A lone lysine stands among the leucines, alanines and phenylalanine of one helix on the target, a DUF3077 domain-containing protein from Kushneria. A 73-residue minibinder lays its β-strands across this helical face. All structures and binding outcomes here are computational estimates, and none has been measured.

Target: MSHDIPLTTNVRHDVPVLVIRADADFQNLHDCAGRRLTAAKEMLFSIASVGIERAVAAEGRDLASIANAAYLLLEDADDMLLAIGRAHTREVADAREVRRG

Starting binder: SFFFFFFNFDGYSVFRFNDDDDNFIVKIKREKGIKTITLQFEKDDDTNIYVTLEKKGDKLTLTIERKKKDDDD

Computed backbone of the complex, before any changes:
């Protein structure tokens, strides 16, 4: 709890609503990130497959809404993947402490 | 699924996602209020698709580019 990692996609970072639990393990972080990456990939690939090759500003268009949804998924996934590195480091450190004890 | 997480410069992150169906790379770059996420997909045997999402403040820009595959490593 005290070391929960707030998601970047929170509206106010000083009052986070969405967090990654401090005790989230490697496998769950990996699976949650993977689901988000896959969803974003499939949406963006579908859009790209219809031959759209122009930048789309995020204003008032269906593509803008889809781009924003994909961005949110990718931001969440990035936060989770970063948290994987920290979780792995902690798990290795804990294992070494147990062996010495 | 298989991930590489490569974190070595100024909040720059690169990871690669491979599975049986496709191969794609995600690059995330963070610089002074601009966040750029680039996804690279295989479209066909000869073509890659690059999708770039750039967030600057409240503005999100989506860019899609098709490029012929080359053999650089």
């Amino acid at each position: 709890m005290s070391h929960d990692i707030p998601l970047t996609t929170n509206v106010r970072h000083d009052v986070p609503v969405l967090v990654i639990r401090a005790d989230a393990d490697f496998q769950n972080l990996h699976d949650c990130a993977g689901r988000r990456l896959t969803a974003a990939k499939e949406m963006l690939f579908s859009i790209a497959s219809v031959g759209i090759e122009r930048a789309v500003a995020a204003e008032g268009r269906d593509l803008a809404s889809i781009a924003n949804a994909a961005y949110l998924l990718l931001e969440d996934a990035d936060d989770m993947l970063l948290a994987i590195g920290r979780a792995h480091t902690r798990e290795v450190a804990d294992a070494r402490e147990v062996r010495r004890g | 699924s298989f991930f590489f997480f490569f974190f070595n410069f100024d909040g720059y992150s690169v990871f690669r996602f491979n599975d049986d169906d496709d191969n794609f790379i995600v690059k995330i770059k963070r610089e002074k209020g601009i966040k750029t996420i680039t996804l690279q997909f295989e479209k066909d045997d000869d073509t890659n698709i690059y999708v770039t999402l750039e967030k600057k403040g409240d503005k999100l820009t989506l860019t899609i580019e098709r490029k012929k595959k080359d053999d650089d490593d």

Initially, binder D22 forms a salt bridge with that lysine, target K41, while binder R30 and K35 pair with target D78. Hydrophobic side chains cover much of the rest. Every change below is in the binder, and each design is compared with the incumbent, the best one so far.

Design 1 combines I28H, F41Y and L53M, and is predicted to weaken binding greatly. In the incumbent, I28 rests on target D78, F41 on target K41 and F45, and L53 on target A67, A70 and Y71. The variant has no reliable bound structure, so the cost of adding polarity or flexibility at any one position can't be traced.

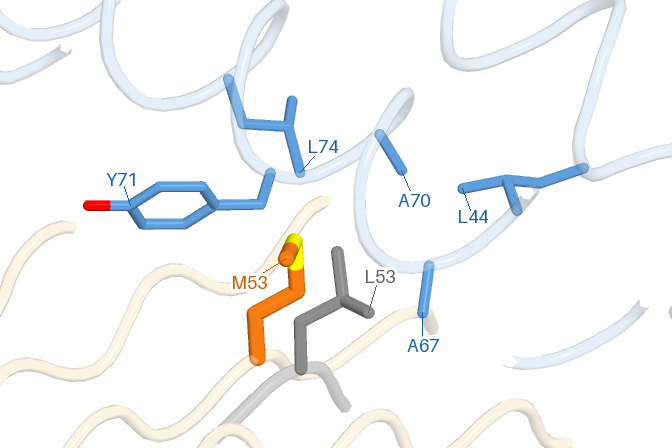
L53M near target A67, A70 and Y71, with the old side chain gray, the new one orange and target residues blue. These views use one predicted model apiece and draw its polar contacts as dashes; the discussion ignores those that don't recur across predictions.

With F24W, K35R and E42L, predicted binding is essentially unchanged. The larger W24 reaches target L37 as well as K41, while R35 keeps the salt bridge to target E75 but loses the one to D78. Position 42 makes no lasting contact either way. Gains and losses may cancel, and the incumbent stays.

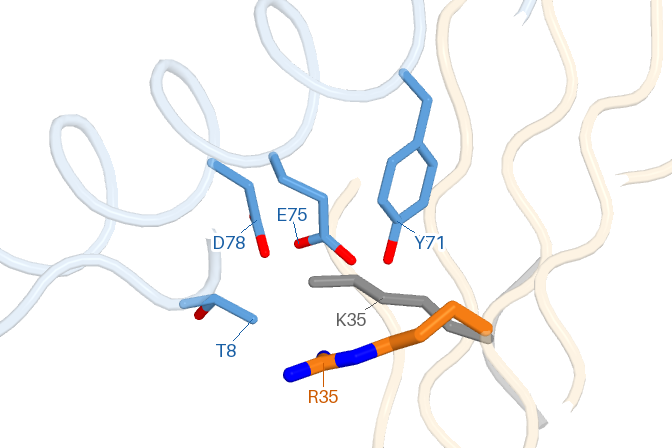
K35R beside target Y71, E75 and D78.

The set S13H, D22Y and I64E is computed to be favorable. On strand 2, serine only grazed target D78, whereas H13 hydrogen-bonds to it and touches L81. In a loop, Y22 trades a salt bridge with target K41 for a hydrogen bond and still lies against it. On strand 6, E64 keeps target I52 but lets go of A48. The new hydrogen bonds plausibly help, though credit can't be divided. All three changes enter the incumbent.

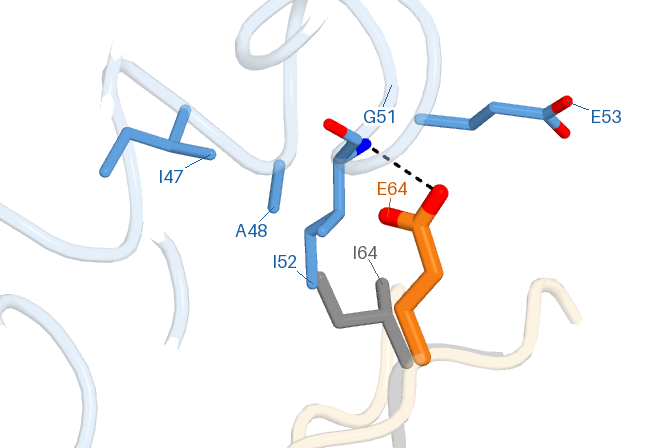
I64E near target A48, G51 and I52.

Next come F3Q, F17Y and I49P, which are predicted to weaken binding. Y17 sits on target L37 just as phenylalanine did, while Q3 and P49 lose faint contacts with target H30 and A48. Those small losses explain little, but proline lacks a backbone NH and may disturb strand 5.

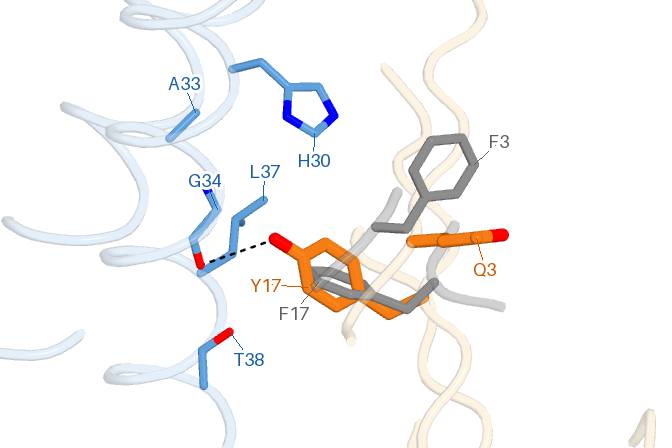
F17Y and F3Q near target H30, G34 and L37.

Design 5, with D19Y, E42R and L53M, is computed to be highly unfavorable. Y19 still touches target K41 but can't form the aspartate's salt bridge. M53 shifts from target A67 and A70 to Y71 and L74, and position 42 stays off the interface. Either the lost charge pair or the uncovered alanines could be responsible.

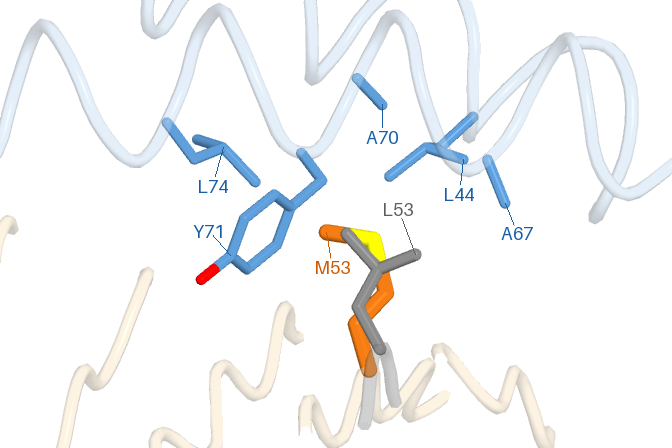
L53M among target A67, A70, Y71 and L74.

A large drop in predicted binding follows H13W, K35Y and I49W. No dependable complex emerges, so the new contacts are unknown. The changes replace H13, which hydrogen-bonds to target D78, and K35, which pairs with both E75 and D78. Bulky aromatics probably serve this acidic patch poorly.

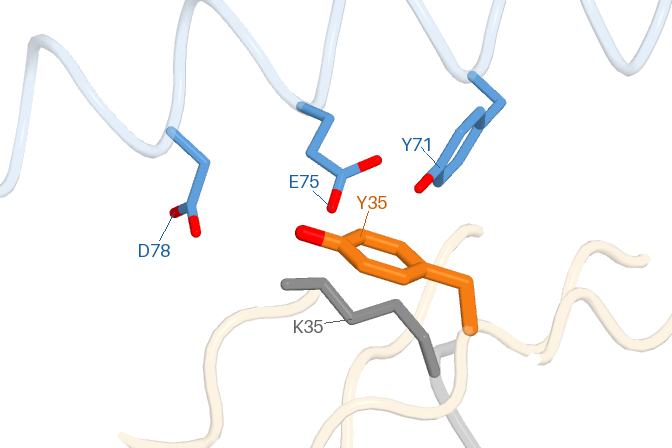
K35Y beside target Y71, E75 and D78.

F17Y, L53Y and L60M together are predicted to weaken binding sharply, again with no trustworthy placement of the binder. In the incumbent, F17 covers target L37, L53 meets target A67 and A70, and L60 meets target A67, N68 and Y71. Y17 kept its contact in design 4, so I suspect crowding around the alanines more.

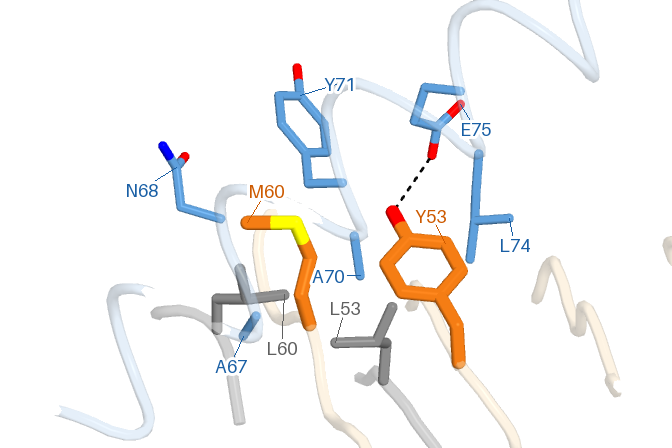
L53Y and L60M near target A67, N68, A70 and Y71.

Changing the same leucines with L53D and L60V is computed to be unfavorable. The binder docks differently, with D53 making no sustained contact and V60 moving to target A64. A carboxylate has little to gain against alanine methyl groups, and valine has less reach than leucine, which may explain the shift.

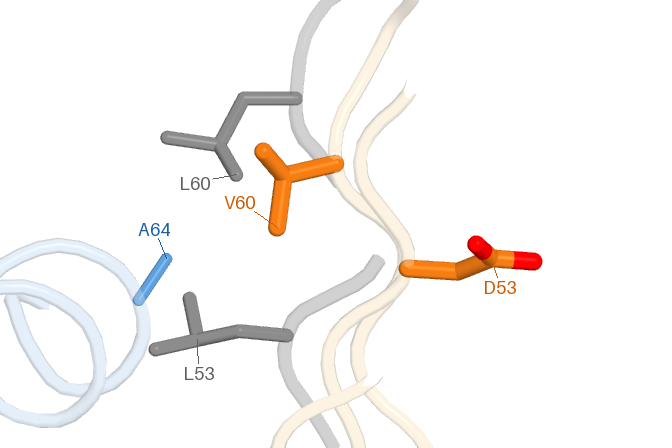
L60V and L53D with target A64, the old binder laid onto the new pose.

For F17L, L39Q and F41M, the prediction is much weaker binding, and the complex is too uncertain to read. On strand 4, L39 had covered target L44 and L74, and F41 target K41, L44 and F45. Removing two rings and adding an amide likely undermines the hydrophobic center.

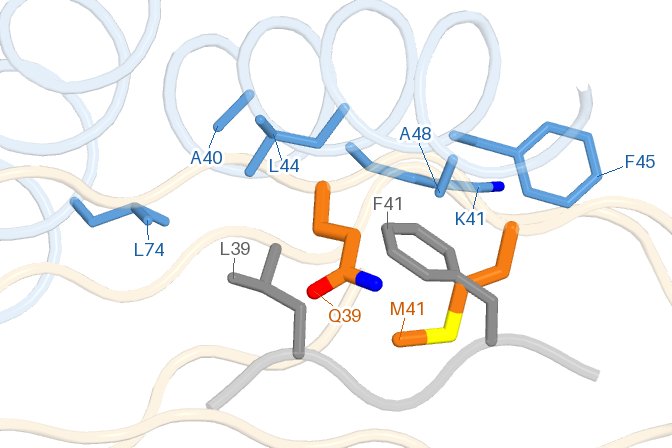
F41M and L39Q near target K41, L44, F45 and L74, the variant laid onto the earlier pose.

Design 10 pairs Y22L with L53F and is predicted to weaken binding. L22 touches target K41 without the hydrogen bond. F53 spreads over target L44, A67, Y71 and L74 but leaves A70, while binder F6 and H13 slip off target L81. A broader footprint at one position need not improve the whole fit.

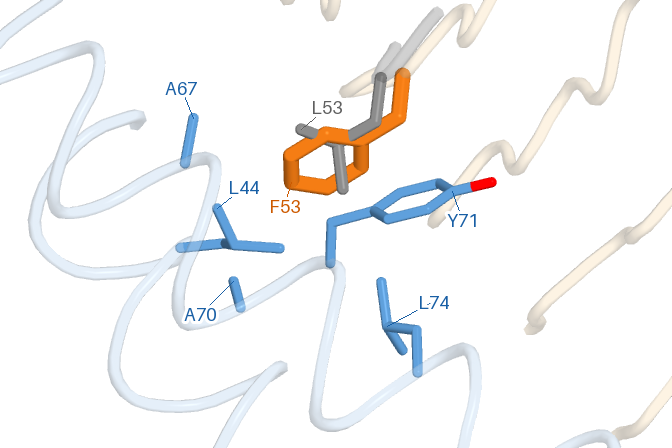
L53F among target L44, A67, Y71 and L74.

F6L, I28V and L62F are computed to be strongly unfavorable. V28 stays on target D78, and F62 adds target I47 to the leucine's partners, L44, I52, L63 and A67. On strand 1, however, L6 loses target L81 and I84, and binder F15 comes off target L37. Poorer coverage at that end may outweigh the gain.

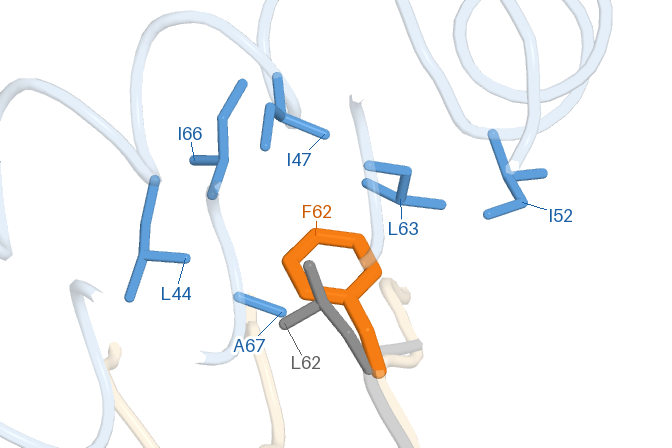
L62F among target L44, I47, I52, L63 and A67.

With T63Y and E64L, binding is predicted to weaken. Y63 loses the threonine's marginal contact with target I52, while L64 touches I52 as glutamate did. The local contacts hardly explain this, although binder F6, H13 and F15 lose hold of target L81 or L37 farther away.

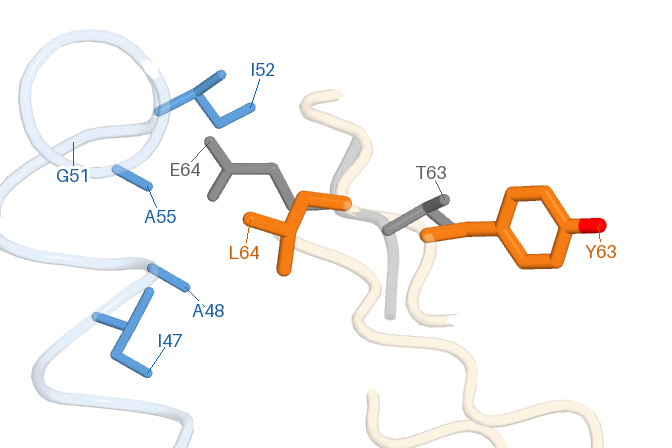
E64L and T63Y near target G51, I52 and A55.

The pair F4Y and F24T is predicted to strengthen binding. T24 keeps the contact with target K41, so strand 3 seems not to need a ring there. Y4 leaves target H30 and G34, binder F3 takes its place, and binder F5 replaces F6 on target L81. The N-terminal segment rearranges, but the contacts show no clear source for the gain. Both changes join the incumbent.

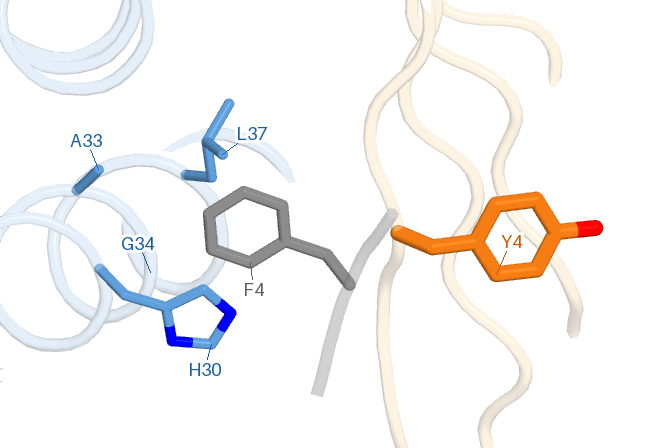
F4Y near target H30, G34 and L37.

Design 14 brings H13T, K43Y and E64I, and is computed to be unfavorable. T13 only brushes target D78, losing histidine's hydrogen bond and its contact with L82. Y43 lies on target F45 as lysine did. I64 regains target A48 but can't make the hydrogen bond that E64 forms with the target I52 backbone in this incumbent. The lost hydrogen bonds are plausible causes.

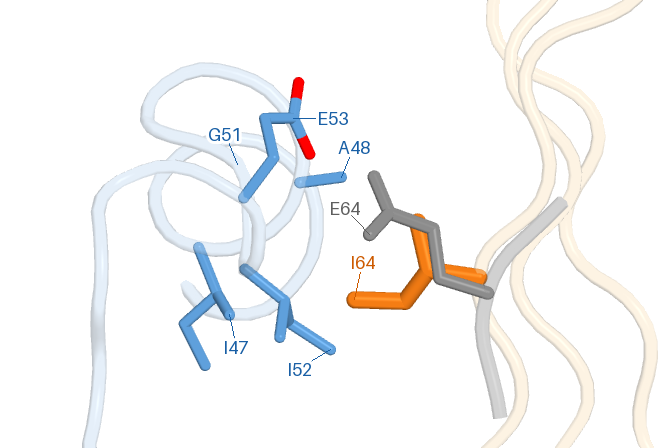
E64I near target A48, G51 and I52.

Combining H13T with R16E is predicted to weaken binding substantially. Here T13 holds neither target D78 nor L82. Position 16 has no stable contact before or after, but reversing its charge could affect the binder's sheet or its attraction to the acidic patch. The contacts alone don't account for so large a drop.

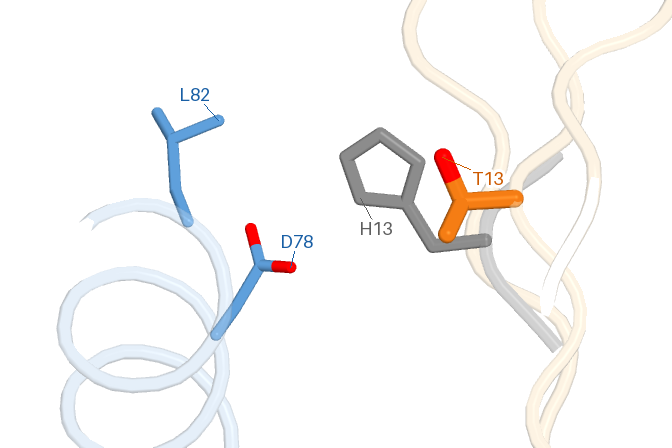
H13T beside target D78 and L82.

The computed effect of F15D and E64D is unfavorable. D64 preserves the hydrogen bond to the target I52 backbone, though it loses G51. D15 gives up both target L37 and L81, and placing a charge by those leucines looks the likelier problem.

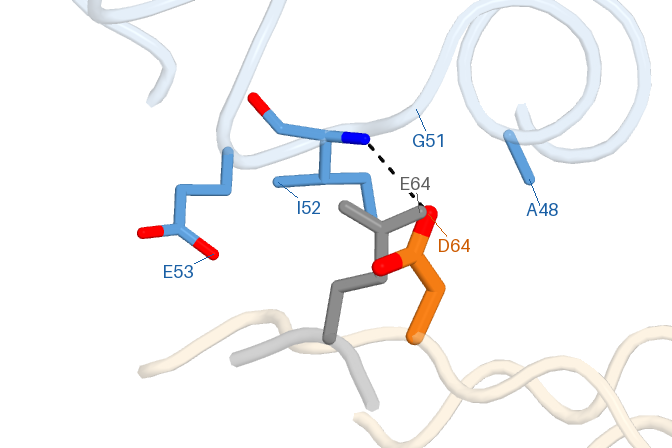
E64D near target G51 and I52.

F2S, H13T and F15V are together predicted to strengthen binding. S2 touches target G34, where phenylalanine had no steady partner. V15 keeps target L37 but releases L81, and T13 now does hydrogen-bond to target D78. Binder Y4 settles onto target H30 and G34 and hydrogen-bonds to the H30 backbone, although it also did so in design 14. Threonine's effect seems to depend on its neighbors, and the smaller V15 may let it approach D78. All three changes are kept.

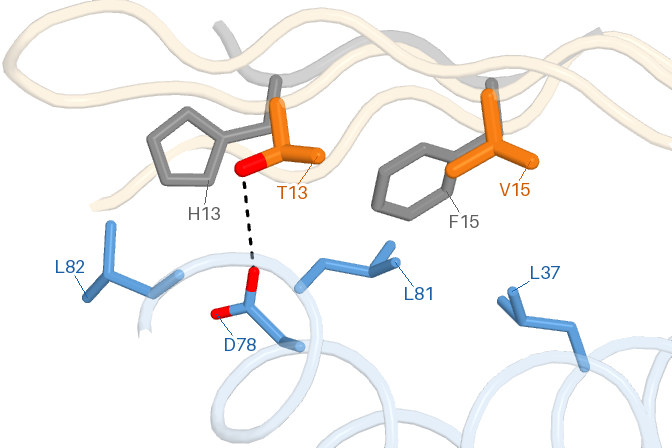
F15V and H13T near target L37, D78 and L81.

That design is the overall best. It carries F2S, F4Y, S13T, F15V, D22Y, F24T and I64E, has a confidently modelled interface, and is predicted to bind far more strongly than the start.

Final binder: SSFYFFFNFDGYTVVRFNDDDYNTIVKIKREKGIKTITLQFEKDDDTNIYVTLEKKGDKLTLTEERKKKDDDD

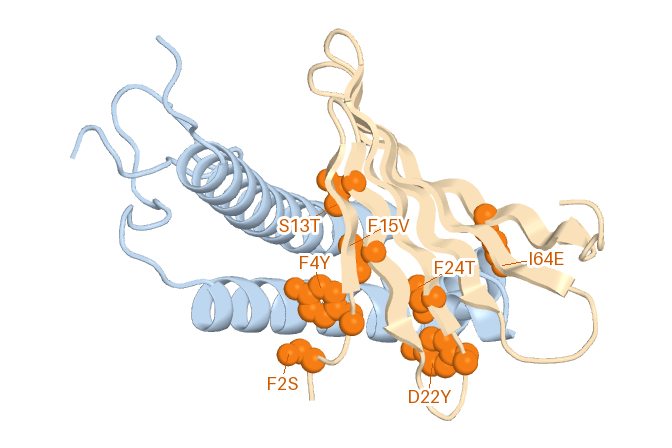
The final complex, with the target pale blue, the binder pale orange and side chains that differ from the start as orange spheres.

Since the changes always came in groups, these lessons are inferences. The predictions favor a hydrophobic center, with binder L39 and F41 over target L44 and F45, and leucines at binder 53, 60 and 62 around target A67. Every design replacing L53 lost ground. Target L37 suits nonpolar partners such as binder V15 and F17, and target L81 suits the rings of binder Y4 and F6.

Around that center, the predictions favor polar partners. Target K41 takes a salt bridge from binder D19 and a hydrogen bond from Y22, with a small T24 alongside. Target E75 and D78 pair with binder K35, while D78 also takes R30 and a hydrogen-bond donor at binder 13, either histidine or a well-placed threonine. Near target I52, designs with glutamate at binder 64 fare best. They disfavor charges against the hydrophobic patches, proline in a strand, and extra bulk at the expense of existing polar contacts.